# Reading the interface between a minibinder and a RelE/StbE toxin

We begin with a helical minibinder of 67 residues, resting against a type II toxin-antitoxin mRNA interferase toxin of the RelE/StbE family, from candidate-phyla bacteria.

Here is the target: MTIDIEHSPQFDKHFKKRISENDKLTKQFVQRLNYFIDNPKHPLLKDHLLTRNKTGLRSFSINGDLRVIYKIINENKVLFYDIGSHNQVY

And here is the starting binder: DEEEREARLLRLIMEFFLSTLYGDGDEEVTPKKRRRALRRARRIHRALITGGEVDIAEEAAEEAADQ

Predicted starting complex, target first:
Amino acid sequence: MTIDIEHSPQFDKHFKKRISENDKLTKQFVQRLNYFIDNPKHPLLKDHLLTRNKTGLRSFSINGDLRVIYKIINENKVLFYDIGSHNQVY
Amino acid sequence: DEEEREARLLRLIMEFFLSTLYGDGDEEVTPKKRRRALRRARRIHRALITGGEVDIAEEAAEEAADQ
Repeated sequence: MTIDIEHSPQFDKHFKKRISENDKLTKQFVQRLNYFIDNPKHPLLKDHLLTRNKTGLRSFSINGDLRVIYKIINENKVLFYDIGSHNQVY
Repeated sequence: DEEEREARLLRLIMEFFLSTLYGDGDEEVTPKKRRRALRRARRIHRALITGGEVDIAEEAAEEAADQ
């Protein structure tokens, strides 16, 4: 089973601004992406549904501060909607 | 199975770099941009597998050689 990851223009802009110029953060993102592809239930991800959000957005953790906001499209596809700190994405 | 999974991870990393770092709107990705994205994707992937640090100095030297 392969998962298809789409990413929104908002995710791309914020990834470029907040993550991509820092190689340590980029490595952390890739490590968590690898965990997510292998098993979204990996405990370090702390994956959960956002409360009071009617669009079904979920969050998984990159580190203690940064997270990805995403939505499940179907069993083989997700959409990465945003990436940033708690105050930036909520 | 594991070999295919690792190749897919590398491809995903490269695609993220192309679309987020080097792709800008409808602008086509040149062969030079694609090669740079692939080199960085390989370094980060290798660092992740080995637990080592990303070698930023080597990346800069390779960028200069592409001039």

The binder's first helix lays Leu9, Leu12 and Ile13 along the target helix carrying Val30, Asn34 and Ile37. Binder Phe16 sits among the target's His7, Phe11, Phe29, Leu33 and Phe80. From the second helix, Ile44, Ala47 and Leu48 cover target Thr26, Lys27, Val30 and Gln31, while binder Arg40 pairs with target Asp23.

All structures and binding effects here are computed rather than measured. At each step, a script makes replacements in the best design so far, which we call the parent sequence.

## L12V

As a result of L12V, predicted affinity roughly holds. In the first helix, leucine touches target Ile37, and valine touches both Leu33 and Ile37. Either hydrophobic side chain seems adequate, and we keep the parent sequence.

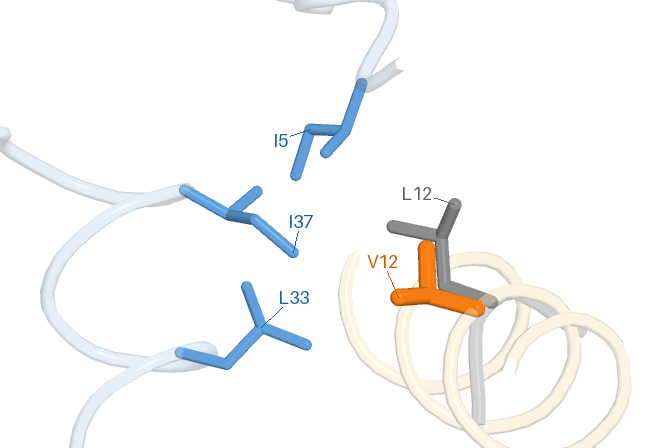
L12V near target Ile5, Leu33 and Ile37, with the old side chain gray, the new one orange and target residues blue. Here and below, any dashes link polar atoms that lie close in one sampled model; the discussion ignores those that don't recur across predictions.

## F16W+L48K

In this step, F16W+L48K renders the binder less sticky toward the target in the prediction. Binder Phe16 starts in an aromatic pocket and Leu48 against target Val30 and Gln31, but the variant cannot be placed reliably. Tryptophan may be too bulky, or lysine too polar beside a valine; we cannot separate the two, and neither is kept.

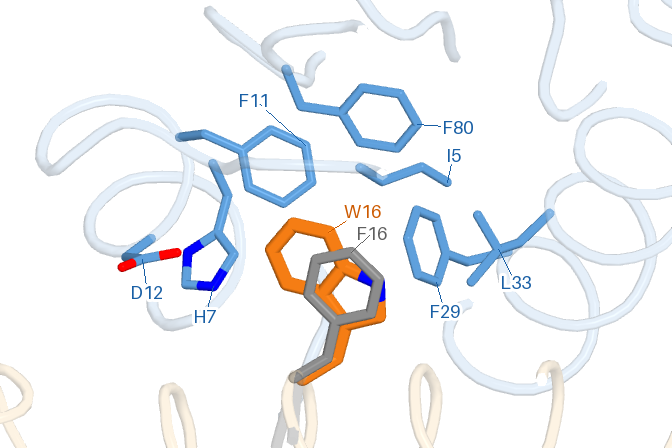
F16W among target residues including His7, Phe11, Phe29, Leu33 and Phe80.

## F16S

For the binder in complex with the target, F16S is predicted to be an affinity-reducing change. No dependable structure emerges, but a small, polar serine would presumably leave the phenylalanine's greasy pocket unfilled. Binder Phe16 stays.

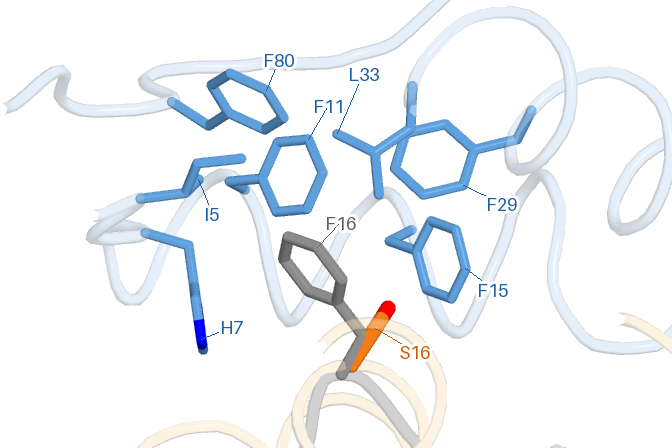
F16S laid onto the parent's pose, amid target residues including Phe11, Phe15, Phe29 and Phe80.

## S19T

We make a change to the binder: S19T. The computed outcome for binding is essentially no change. This first-helix serine hydrogen-bonds to target His7, whereas threonine only grazes His7 and Asp12. Binder Arg40 gains a hydrogen bond to target Thr26, which may compensate. The parent sequence stands.

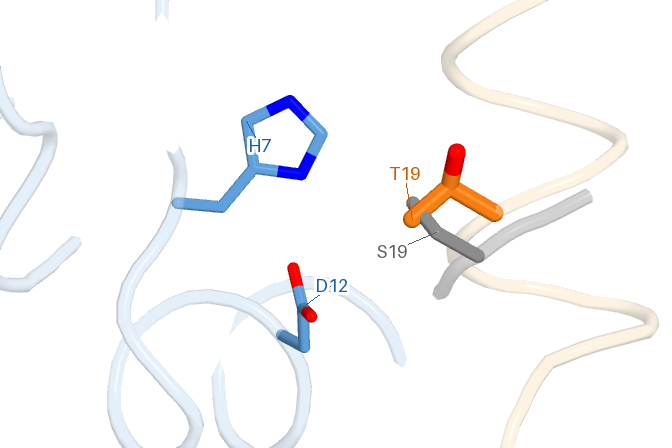
S19T beside target His7 and Asp12.

## L48I

With L48I, modelled affinity stays about level. From the second helix, both isomers lean on target Val30 and Gln31, so moving the branch point apparently matters little here. We continue with leucine.

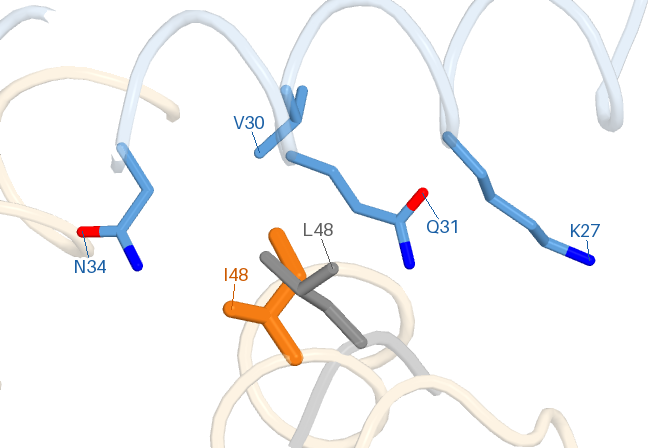
L48I with target Lys27, Val30, Gln31 and Asn34.

## A47Y

A47Y makes the binder stickier toward the target, by prediction. Tyrosine, like alanine, rests on target Lys27, and its ring plausibly covers more of the lysine's hydrocarbon stem.

Contacts also shift beyond the second helix. Binder Arg5, Leu9 and Leu12 pick up target Asp38, Ile37 and Ile5, respectively, while the losses include binder Gly52's backbone hydrogen bond to target Lys27. The benefit may therefore be partly indirect. Tyr47 joins the parent sequence.

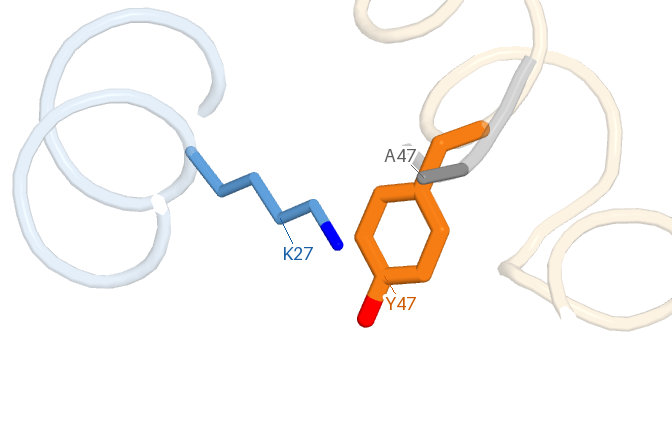
A47Y next to target Lys27.

## L9D

In the modelled complex, L9D is a strongly affinity-reducing change. Binder Leu9 lies against target Val30, Leu33, Asn34 and Ile37; with aspartate, the binder's placement becomes uncertain. Burying a carboxylate on this largely nonpolar patch would strip away its water without offering a countercharge, which probably explains the drop. Leucine remains.

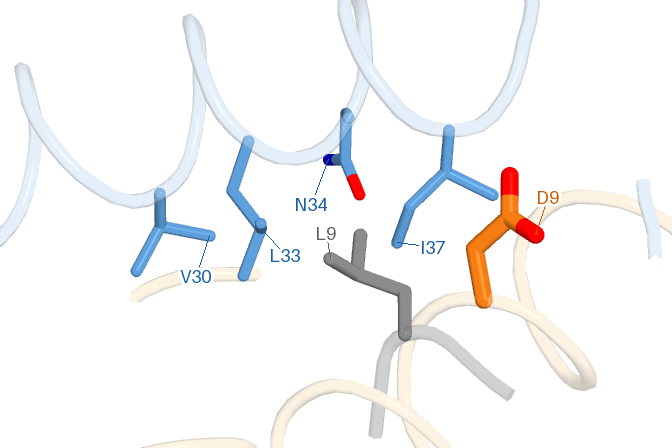
L9D facing target Val30, Leu33, Asn34 and Ile37.

## L9F+E59D

Now a paired change is made: L9F+E59D. The expected outcome for binding is a decline. Phenylalanine meets the same target residues as leucine, and position 59, in the third helix, has no stable partner before or after. Some contacts form elsewhere, but binder Arg5 and Arg8 lose packing. Perhaps the larger ring displaces that end of the helix, though we cannot blame it alone. Both replacements are dropped.

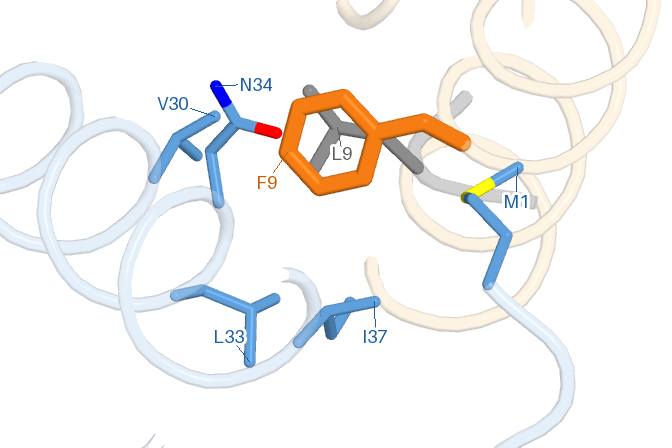
L9F with target Met1, Val30, Leu33, Asn34 and Ile37.

## T20I

As a result of T20I, predicted affinity decreases. Binder Thr20, late in the first helix, nestles against target Phe15 and Lys16, and its backbone hydrogen-bonds to that lysine. The variant has no trustworthy pose, so we can only suspect that the added bulk or the lost hydroxyl is responsible. We retain threonine.

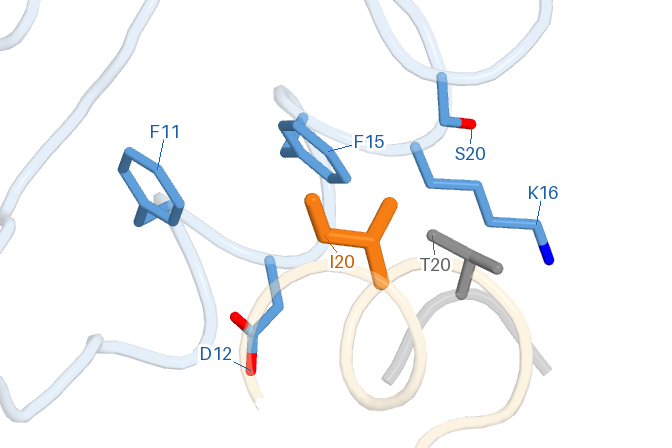
T20I laid onto the parent's pose, near target Phe11, Asp12, Phe15, Lys16 and Ser20.

## L48V

Here, L48V is predicted to render the binder stickier. Valine keeps leucine's contacts with target Val30 and Gln31, and binder Glu15 gains a hydrogen bond to target His7. The local contacts do not explain the gain. A smaller side chain might let the helix settle, which would fit the neutral result for leucine-sized isoleucine, although that step preceded Tyr47. Val48 is carried forward.

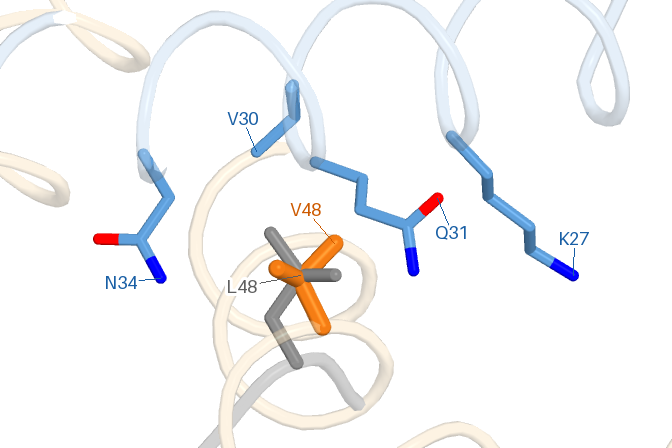
L48V alongside target Lys27, Val30, Gln31 and Asn34.

## S19A+G23A

For the bound minibinder, S19A+G23A is computed to be affinity-enhancing. Binder Ala19 touches target Asp12, as serine does in the parent sequence. Where Gly23 only brushes target Lys16, Ala23 sits against both Asp12 and Lys16, though binder Thr20 loses its backbone hydrogen bond.

Alanine favors helices more than serine or glycine does, so both a steadier helix end and added packing could contribute. We adopt the pair without knowing which matters more.

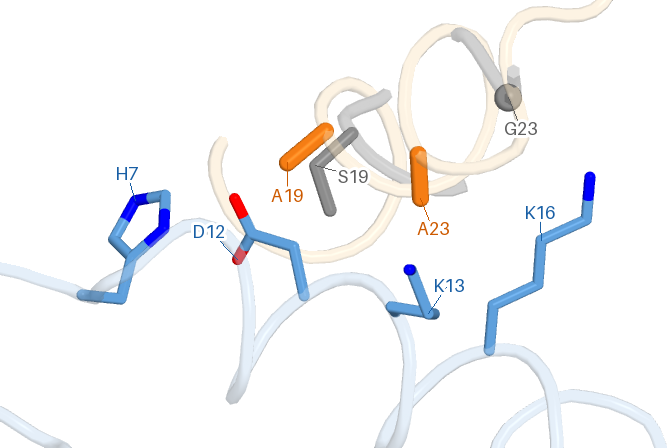
S19A+G23A with target His7, Asp12, Lys13 and Lys16.

## D26S+E59I

The binder receives D26S+E59I, and the predicted outcome is little change in binding. In the loop, Ser26 gives up aspartate's salt bridge to target Lys16. In the third helix, Ile59 loses glutamate's glancing touch on target Lys27. Exposed charge pairs often contribute little because water competes for them, which may apply here. Neither replacement is kept.

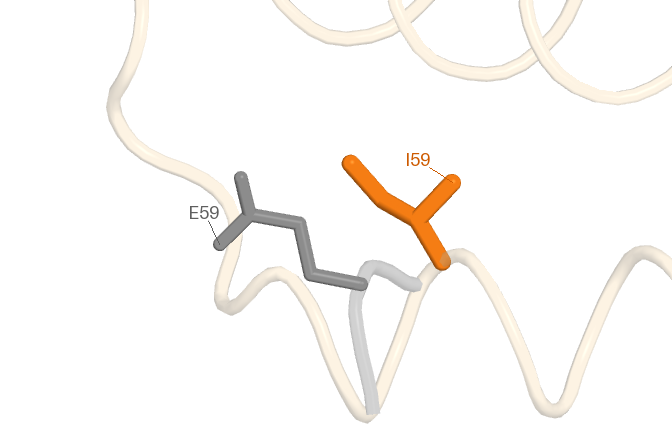
E59I, with the old binder laid onto the new pose and no target residue close enough to draw.

## R43Y

Following R43Y, computed affinity more or less holds. The second-helix arginine forms a salt bridge with target Asp23 but lies near the like charge of Lys27. Tyrosine instead packs against that lysine and hydrogen-bonds to it. The trade looks even, and arginine stays.

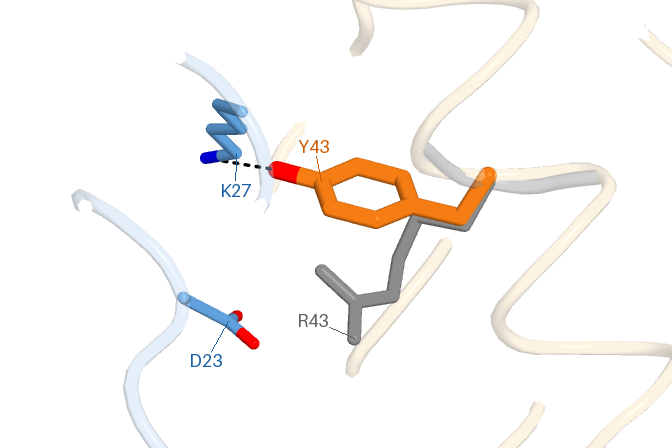
R43Y near target Asp23 and Lys27.

## L9D+F16A

In this step, L9D+F16A leaves the binder far less sticky in the prediction. Leucine's patch around target Leu33 and Ile37 is offered a charge, and phenylalanine's pocket only a methyl group. No reliable arrangement is found. Since L9D alone is already very damaging in an earlier parent, we cannot tell what F16A adds. We discard both.

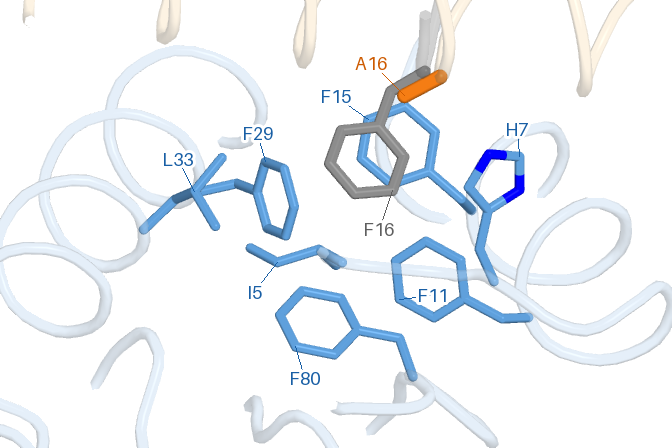
F16A among target residues including Phe11, Phe15, Phe29, Leu33 and Phe80.

## I13T+F17L

In complex with the target, the I13T+F17L variant is predicted to enhance affinity. Both first-helix side chains shrink. Thr13 only skims target Val30, where isoleucine packs, and Leu17 keeps phenylalanine's contact with target Phe15 but not with Thr26.

Reduced contact does not readily explain a gain. The binder may seat differently: its Glu59 now forms a salt bridge with target Lys27, although its Glu63 approaches the like-charged target Asp23. Both replacements enter the parent sequence.

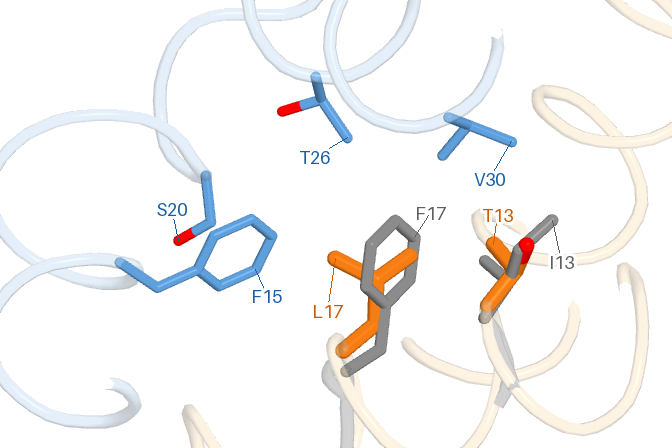
I13T+F17L with target Phe15, Ser20, Thr26 and Val30.

## T13E+I44T

We make the change T13E+I44T. The modelled outcome for binding is a decline. Binder Glu13 presses on target Val30, which threonine hardly reaches, and Thr44 keeps isoleucine's contacts with target Lys27 and Val30 but loses Thr26. Both bring more polarity to a nonpolar spot, so either could be responsible. The parent sequence is unchanged.

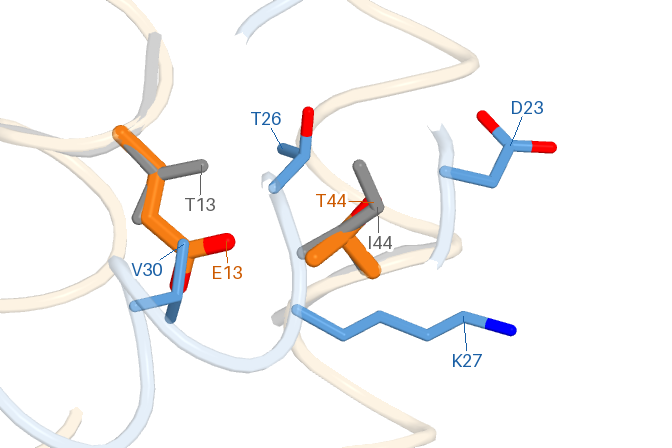
T13E+I44T with target Asp23, Thr26, Lys27 and Val30.

## I13T+F17L+S19A+G23A+A47Y+L48V

These are the replacements we have carried forward. Together they give the best design of the series, with a confidently modelled interface and far better predicted binding than the start.

Its sequence is: DEEEREARLLRLTMEFLLATLYADGDEEVTPKKRRRALRRARRIHRYVITGGEVDIAEEAAEEAADQ

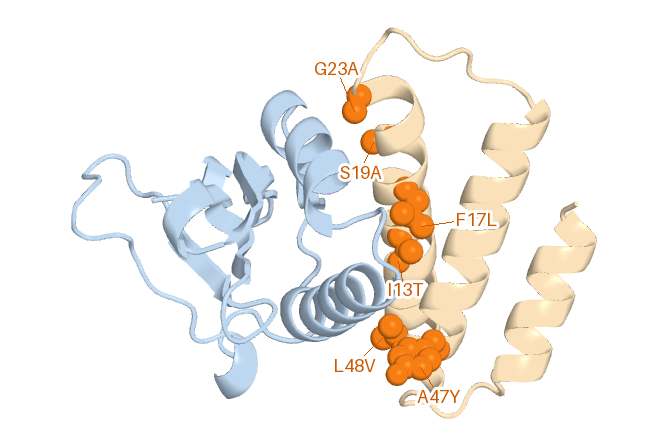
The whole final complex, with the target pale blue, the binder pale orange and side chains that differ from the start as orange spheres.

## What this target wants from a binder

The predictions favor a hydrophobic first-helix face, with Leu9 on the target's Val30, Leu33 and Ile37 patch and Phe16 in its aromatic pocket. Farther along, they favor small residues near target Asp12 and Lys16: threonine at binder position 20 and, as a pair, alanines at 19 and 23. Binder Thr13 and Leu17 are likewise favored together.

On the second helix, they prefer tyrosine at 47 against target Lys27 and a compact valine at 48, with Ile44 retained over target Val30. Around the edge, binder Arg5, Asp24, Arg40, Arg43 and Glu59 meet opposite charges, though the Arg43 bridge can be traded at little predicted cost.

The predictions argue most strongly against aspartate at binder position 9, and also against serine at 16 and isoleucine at 20. Larger rings at 9 or 16, charges at 13 or 48, and threonine at 44 deserve caution, but that evidence comes only from paired replacements.